# A nanobody against a RelE/ParE family toxin

The target is a type II toxin-antitoxin system RelE/ParE family toxin from Bacteroidota.

Target sequence: MEKVVKKVIYSSKFFNDLQTIYLYGYEALGSTIADIFQEKILHLTYGLSYQSYLYPECRHLATKTQIYRNIILDDYLIIYRIKSTKIKVLRVLHGSRKIKTIKAVKKIKTK

Starting nanobody, numbered sequentially along the chain: QVQLVESGGGSVQAGGSLRLSCAASGNIDNILEMGWFRQGPGKEREGVASIFRSSGTTYYTDSVKGRFTISQDNAKNTIYLQMNSLKPEDTAMYFCAGSELERIPGGSYSLVHYWGRGTQVTVSS

Here is the predicted structure of the unmutated complex.
């Protein structure tokens, strides 16, 4: 476990992804289940400030230092990036999305 | 201005029980998830249990499932941790935490944690 707590930042694209997932779940399963799923996504990302290296590297975004990682939740990938003092939660995408969409995650601006 | 105040810590023998409380005050309307973390001697701080204030949904680390129960009383802005079947490895400083998302420029958000000062739990064999 790392000893330094990292600041967690969420991209605007991540929240667009959340909204898309929420609306899909609401329409299919109703607001209760959609709320719980959204909360579970947020709960998992809240832990990244102290457990950022817990999850595996995102294999479509390989780097020498393995800074792009993902949490797997059902069929979704929560993709985030580790820097020395910051974690940026970049996207939450269905795992069936095209590889080029996943690779474009590297283009999301760093704060 | 958020304050979190823990109480209920103490010493018990293995197999015993304790109930922790955490009262929240101040500007707490935007806190989404509250919970308990712990830090044992020479160990890193770890999450124990948490609850989402709106839905009441709970989460537990594996080592406490079936033994610990988190709950909330929204009228008192307080969360509780009922700790049963305590083991010596549960010995730690227990911290109350609250989490919210703060909007920042560009449509991004920053995660903000609020922490209590902690309450000691000691379990002797």
């Amino acid at each position: 476990m790392e000893k330094v707590v990292k600041k967690v930042i969420y991209s605007s694209k991540f929240f667009n992804d959340l909204q898309t997932i929420y609306l899909y779940g609401y329409e299919a399963l109703g607001s209760t289940i959609a709320d719980i799923f959204q909360e579970k996504i947020l709960h998992l990302t809240y832990g990244l400030s102290y457990q950022s290296y817990l999850y595996p590297e995102c294999r479509h975004l390989a780097t020498k230092t393995q800074i792009y990682r993902n949490i797997i939740l059902d069929d979704y990938l929560i993709i985030y990036r580790i820097k020395s003092t910051k974690i940026k939660v970049l996207r939450v995408l269905h795992g069936s999305r095209k590889i080029k969409t996943i690779k474009a995650v590297k283009k999301i601006k760093t704060k | 201005q958020v304050q979190l105040v823990e109480s209920g810590g103490g010493s018990v023998q293995a197999g015993g029980s304790l109930r922790l409380s955490c009262a929240a005050s101040g500007n707490i309307d935007n806190i989404l998830e509250m919970g308990w973390f712990r830090q044992g001697p020479g160990k890193e701080r770890e999450g124990v249990a948490s609850i989402f204030r709106s839905s009441g949904t709970t989460y537990y680390t594996d080592s406490v499932k079936g033994r610990f129960t988190i709950s909330q009383d929204n009228a008192k802005n307080t969360i509780y941790l009922q700790m049963n079947s305590l083991k010596p490895e549960d010995t730690a400083m227990y911290f109350c935490a609250g989490s919210e998302l703060e909007r920042i420029p560009g449509g991004s958000y920053s995660l903000v944690h609020y922490w209590g000062r902690g309450t000691q739990v000691t379990v002797s064999s």

All structures and outcomes here are computed predictions, and none has been confirmed by experiment.

## The CDR loops along the target's helix and strand

The first candidate changes binder leucine 32 to isoleucine and serine 99 to glycine. Leu32 grazes target Tyr46, and Ser99 packs against it. The pair seems unfavorable to predicted binding. Ile32 stays peripheral, while Gly99 has no side chain to offer the ring, which probably explains the loss.

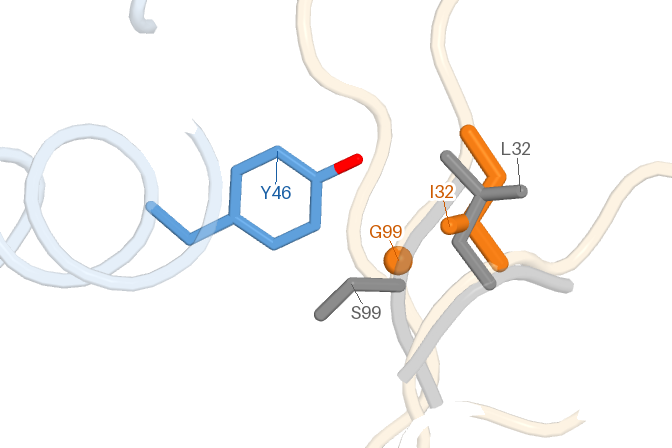
Leucine 32 to isoleucine and serine 99 to glycine beside target Tyr46, with old side chains gray, new ones orange and target residues blue. The close-ups each come from a single predicted structure, whose polar contacts are dashed; a bond that most other predictions lack is treated as absent in the text.

Next come glutamate 33 to valine, serine 108 to glycine and histidine 113 to glutamate. Glu33 hydrogen-bonds to target His43 and packs on it and Tyr46, while the other two only skim the target. Once these mutations are made, the modelled interaction is undermined. New hydrogen bonds form, including one from Glu113 to target Tyr50, but they may not repay the bond to His43 that valine cannot make.

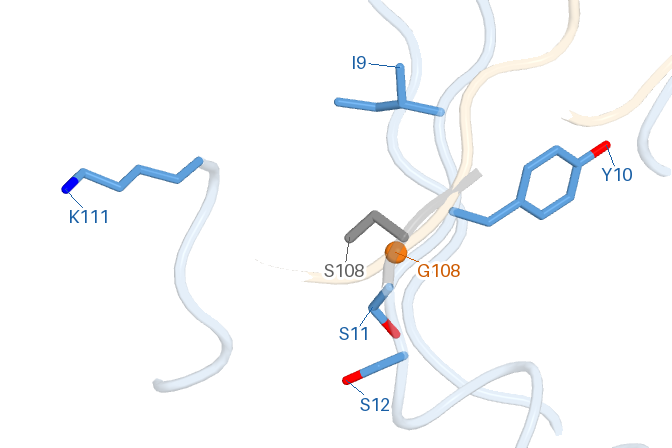
Serine 108 to glycine near target Ile9, Tyr10, Ser11 and Ser12.

Serine 110 to aspartate and leucine 111 to asparagine alter CDR3. Ser110 brushes target Lys7, Val8 and Ile9, while Leu111 pairs backbone to backbone with Val8 and packs on Val8 and Tyr46. Checked in silico, this looks like a major downgrade, with no reliable placement of the binder. A polar amide plausibly fills leucine's hydrophobic site poorly.

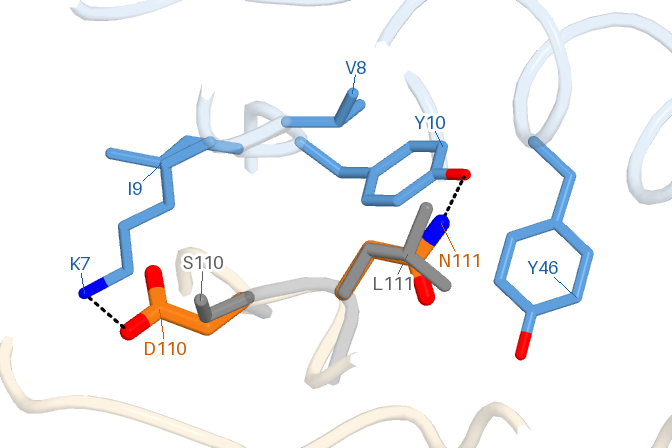
Leucine 111 to asparagine and serine 110 to aspartate by target Lys7, Val8, Ile9 and Tyr46.

Now take serine 55 to threonine and serine 99 to lysine. Ser55 hydrogen-bonds to target Glu39, and Ser99 rests on Tyr46. This candidate is worth a look because it improves predicted binding, and it becomes the current lead. Thr55 keeps the bond and adds packing on target Ile36 and Glu39, Lys99 lies against Tyr46, and binder Phe52 now reaches that ring too. Either mutation could be responsible.

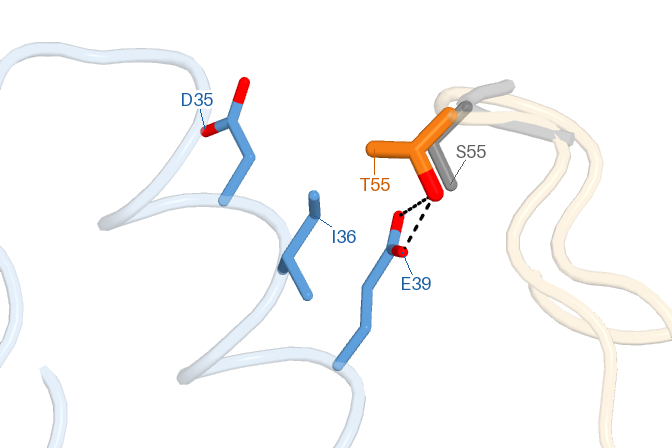
Serine 55 to threonine beside target Asp35, Ile36 and Glu39.

## CDR3 at target Val8 and Tyr10

The next candidate combines leucine 32 to arginine, glycine 107 to tyrosine and tyrosine 109 to lysine. The first two sit at the margins, whereas Tyr109 bonds through its backbone to target Tyr10 and packs on Tyr10 and Phe15. Our calculations indicate that the set disfavors complex formation. Arg32 and Tyr107 find little to hold. Lys109 keeps the backbone bond and Phe15 but loses the packing on Tyr10, and binder Ile104 leaves target Ile9. The cost cannot be assigned to one mutation.

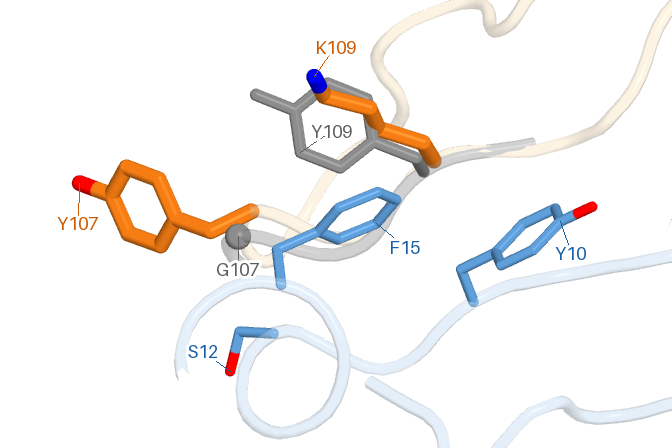
Tyrosine 109 to lysine and glycine 107 to tyrosine near target Tyr10, Ser12 and Phe15.

Tyrosine 109 to asparagine replaces that same ring on target Tyr10 and Phe15, and serine 110 to phenylalanine enlarges a residue skimming Val8 and Ile9. Judged against the current lead, the predicted hold is far looser. No dependable complex emerges. Asparagine may offer Phe15 too little nonpolar surface, or Phe110 may fit badly.

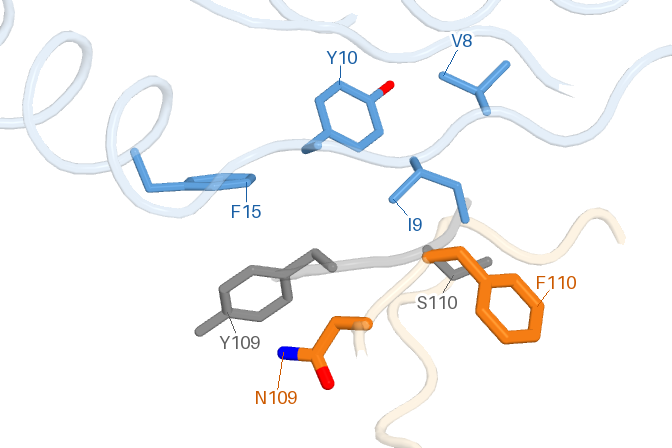
Tyrosine 109 to asparagine and serine 110 to phenylalanine, overlaid on the earlier pose by target Val8, Ile9, Tyr10 and Phe15.

Tyrosine 59 to arginine swaps a ring resting on target His43, and leucine 111 to threonine shortens the side chain on Val8 and Tyr46. Together they seem highly unfavorable to predicted binding, and the binder's position becomes uncertain. Threonine may be too small and polar for that site, though Arg59 could also contribute.

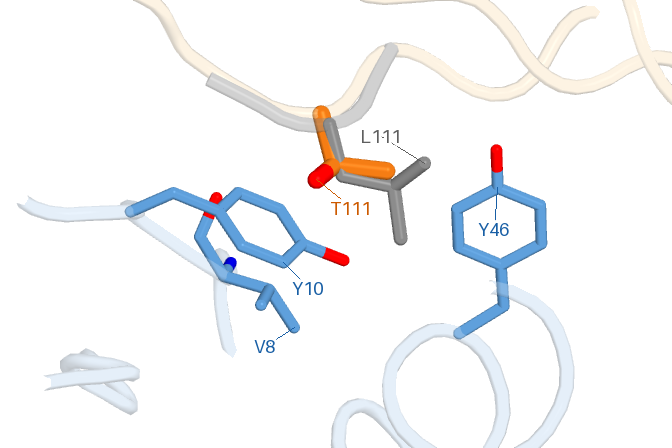
Leucine 111 to threonine, overlaid on the earlier pose by target Val8, Tyr10 and Tyr46.

Consider glutamate 33 to leucine, serine 108 to aspartate and tyrosine 109 to phenylalanine. Glu33 bonds to target His43, Ser108 skims Ile9 through Ser12, and Tyr109 packs on Tyr10 and Phe15. With these in place, the modelled interaction is weakened. Asp108 gains a salt bridge to target Lys88 and a hydrogen bond to the Ser12 backbone. However, Leu33 gives up His43 and Phe109 no longer packs on Tyr10, and those losses may outweigh the gains.

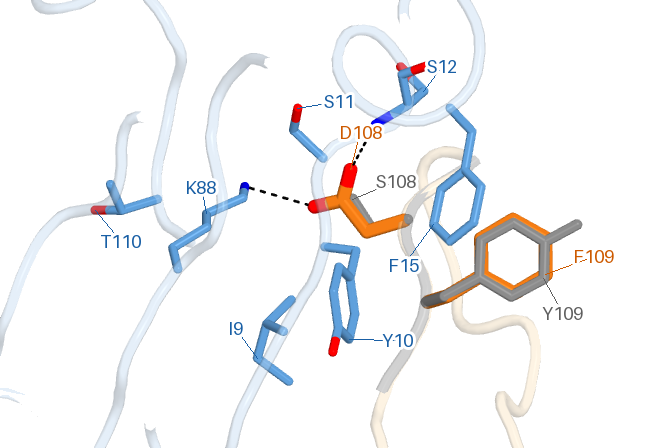
Serine 108 to aspartate and tyrosine 109 to phenylalanine among target Tyr10, Ser12, Phe15 and Lys88.

Serine 50 to aspartate and serine 110 to glutamate replace residues in light contact with the target, at His43 and at Val8 and Ile9 respectively. In silico this looks like an upgrade, and it becomes the current lead. Asp50 packs on His43, and Glu110 forms a salt bridge with target Lys7. Binder Ser54 also gains a hydrogen bond to target Glu39. Charge complementarity is a likely reason, although neither mutation is tested alone.

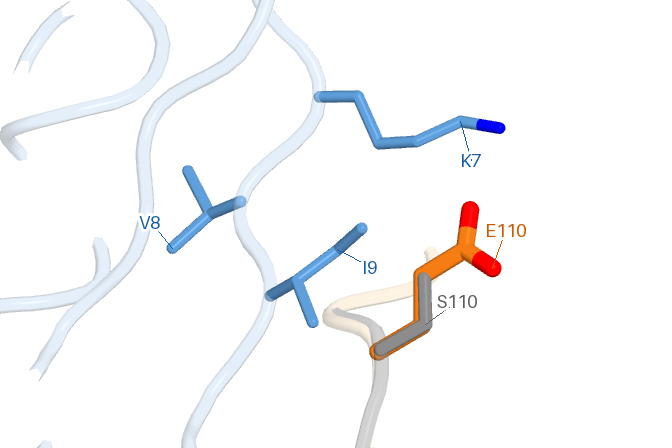
Serine 110 to glutamate beside target Lys7, Val8 and Ile9.

Next are leucine 101 to methionine, glycine 107 to threonine and leucine 111 to lysine. Leu101 packs on target Tyr10, Phe15 and Tyr46, Gly107 grazes Ser12, and Leu111 sits on Val8 and Tyr46. The trio is worth a look because it severely impairs predicted binding, leaving no trustworthy pose. Placing a charge in the hydrophobic site at 111 is one plausible cause.

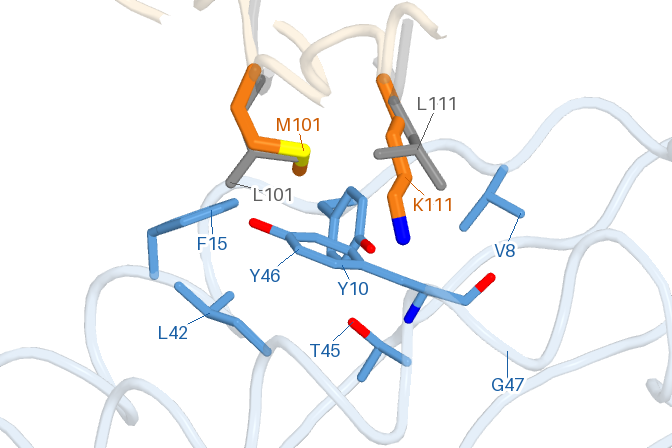
Leucine 111 to lysine and leucine 101 to methionine, overlaid on the earlier pose by target Val8, Tyr10, Phe15 and Tyr46.

Serine 108 to threonine modifies a light contact along target Ile9 to Ser12, and leucine 111 to arginine again alters the packing on Val8 and Tyr46. Our calculations indicate that complex formation is strongly disfavored. The binder cannot be placed with confidence, and with so modest a change at 108, suspicion falls on the bulky, charged Arg111.

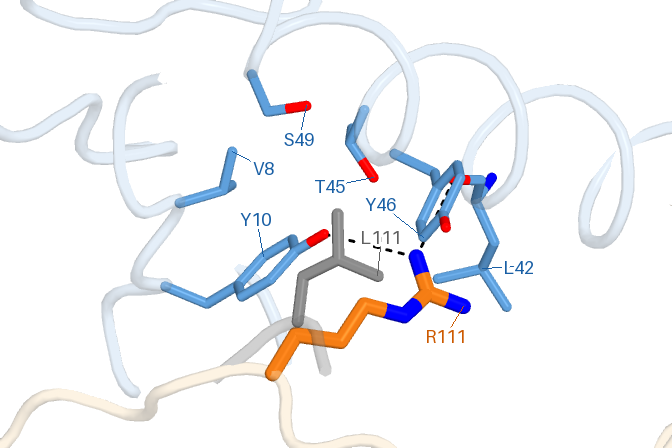
Leucine 111 to arginine near target Val8, Tyr10, Leu42 and Tyr46.

## Around target Tyr46 and the neighboring strands

Leucine 32 to alanine trims a residue grazing target Tyr46, and tyrosine 109 to lysine revisits the contact with Tyr10 and Phe15. Against the current lead, the predicted hold is neither firmer nor looser, so the lead stays. Lys109 retains the backbone bond and the packing on Phe15, so a ring appears dispensable here. The earlier loss with Lys109 may therefore owe more to its companions, although the background has since changed.

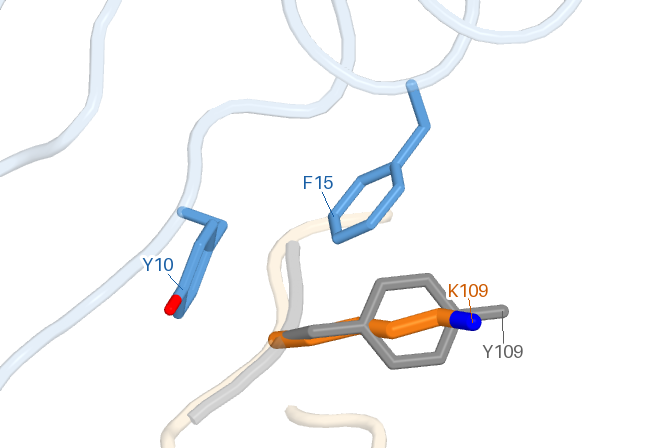
Tyrosine 109 to lysine against target Tyr10 and Phe15.

Glutamate 33 to valine and glutamate 110 to serine replace the partners of target His43 and Lys7. The combination seems very unfavorable to predicted binding. Val33 still packs on Tyr46, but the hydrogen bond and salt bridge are gone, and binder Asp50 slips off His43. Losing polar anchors on both the helix and the strand probably accounts for the large drop.

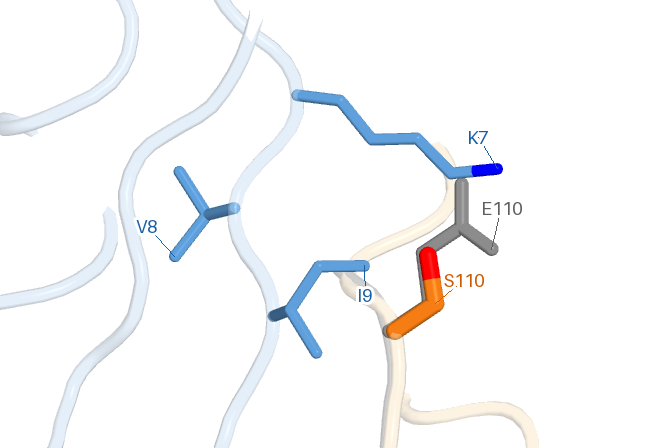
Glutamate 110 to serine beside target Lys7, Val8 and Ile9.

Lysine 99 to valine and leucine 111 to phenylalanine both change residues packed on target Tyr46, with Leu111 also on Val8. Once they are made, the modelled interaction is badly undermined and no convincing pose remains. Phenylalanine is hydrophobic, so shape may matter at 111 as well, though Val99 could share the blame.

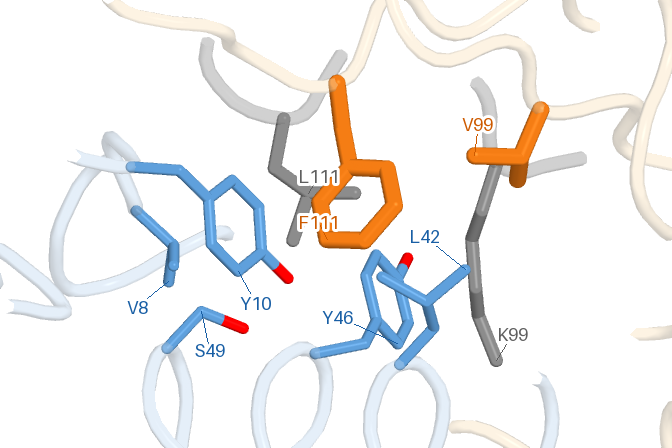
Leucine 111 to phenylalanine and lysine 99 to valine near target Val8, Tyr10 and Tyr46.

Then come leucine 32 to phenylalanine, phenylalanine 52 to arginine and glutamate 110 to tryptophan. Leu32 skims target Tyr46, Phe52 packs across Glu39, His43 and Tyr46, and Glu110 pairs with Lys7. The in silico check shows a steep downgrade, with the binding mode unresolved. Giving up both an aromatic contact on the helix and the charge opposite Lys7 is a reasonable explanation.

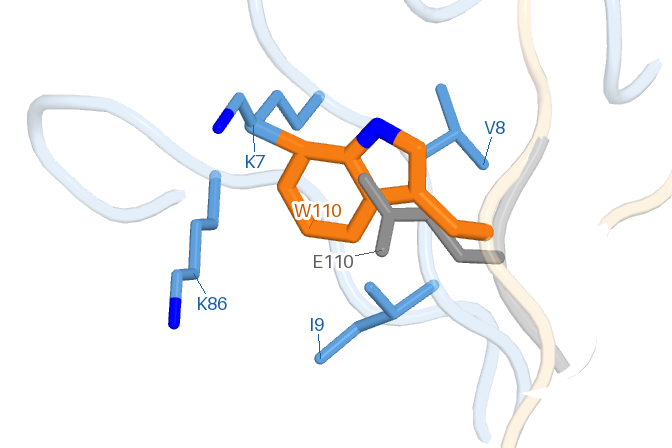
Glutamate 110 to tryptophan by target Lys7, Val8, Ile9 and Lys86.

Another candidate combines threonine 57 to valine, serine 108 to glutamate and tyrosine 109 to valine. Thr57 brushes target Ile36 and Glu39, Ser108 skims Ile9 through Ser12, and Tyr109 packs on Tyr10 and Phe15. It is worth a look because it improves predicted binding, and it becomes the current lead. Val57 packs on Ile36, while Glu108 packs on Ile9 and forms a salt bridge with target Lys88. Val109, whose branched side chain suits a strand, keeps the backbone bond and both aromatic neighbors. All three may contribute.

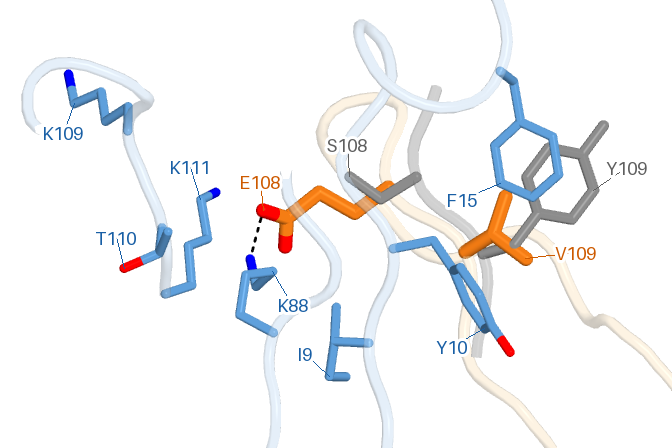
Tyrosine 109 to valine and serine 108 to glutamate among target Ile9, Tyr10, Phe15 and Lys88.

## The whole interface

That last candidate is the best overall, and it is predicted to bind far better than the starting nanobody. It carries Asp50, Thr55, Val57, Lys99, Glu108, Val109 and Glu110.

Final sequence: QVQLVESGGGSVQAGGSLRLSCAASGNIDNILEMGWFRQGPGKEREGVADIFRSTGVTYYTDSVKGRFTISQDNAKNTIYLQMNSLKPEDTAMYFCAGKELERIPGGEVELVHYWGRGTQVTVSS

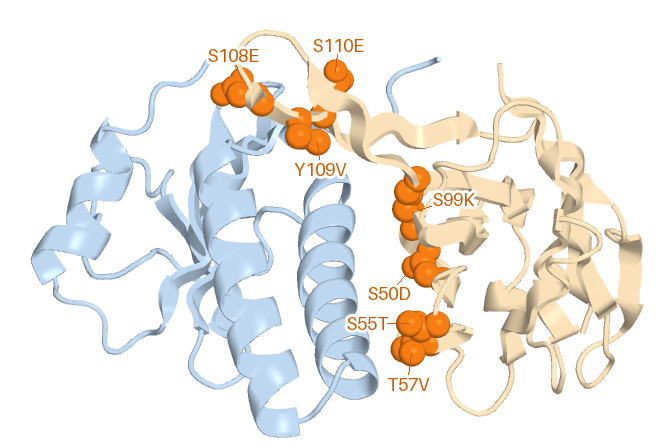
The final complex, with the target pale blue, the binder pale orange and the mutated side chains as orange spheres.

The predictions favor a CDR3 that pairs with the target's strand, through the backbones of binder 109 and 111 to target Tyr10 and Val8. Leucine is preferred at 111, against Val8 and Tyr46. Every candidate replacing it fares far worse, though always alongside other mutations. Position 109 needs no ring, but it appears to want nonpolar surface for target Phe15, which binder Leu101 also covers. Glutamates suit 108 and 110, facing target Lys88 and Lys7, although in the final model Glu110 packs on Lys7 and Ile9 without a clear salt bridge.

Along the target's helix, the models favor binder Glu33 hydrogen-bonded to His43, with Asp50, Phe52 and Tyr59 packed around that histidine. They also favor hydroxyls at 54 and 55 for target Glu39, a small hydrophobe at 57 for Ile36, and Lys99 against Tyr46. They argue against polar, charged or aromatic residues at 111, hydrophobic replacements for Glu33, and bulky rings at 110.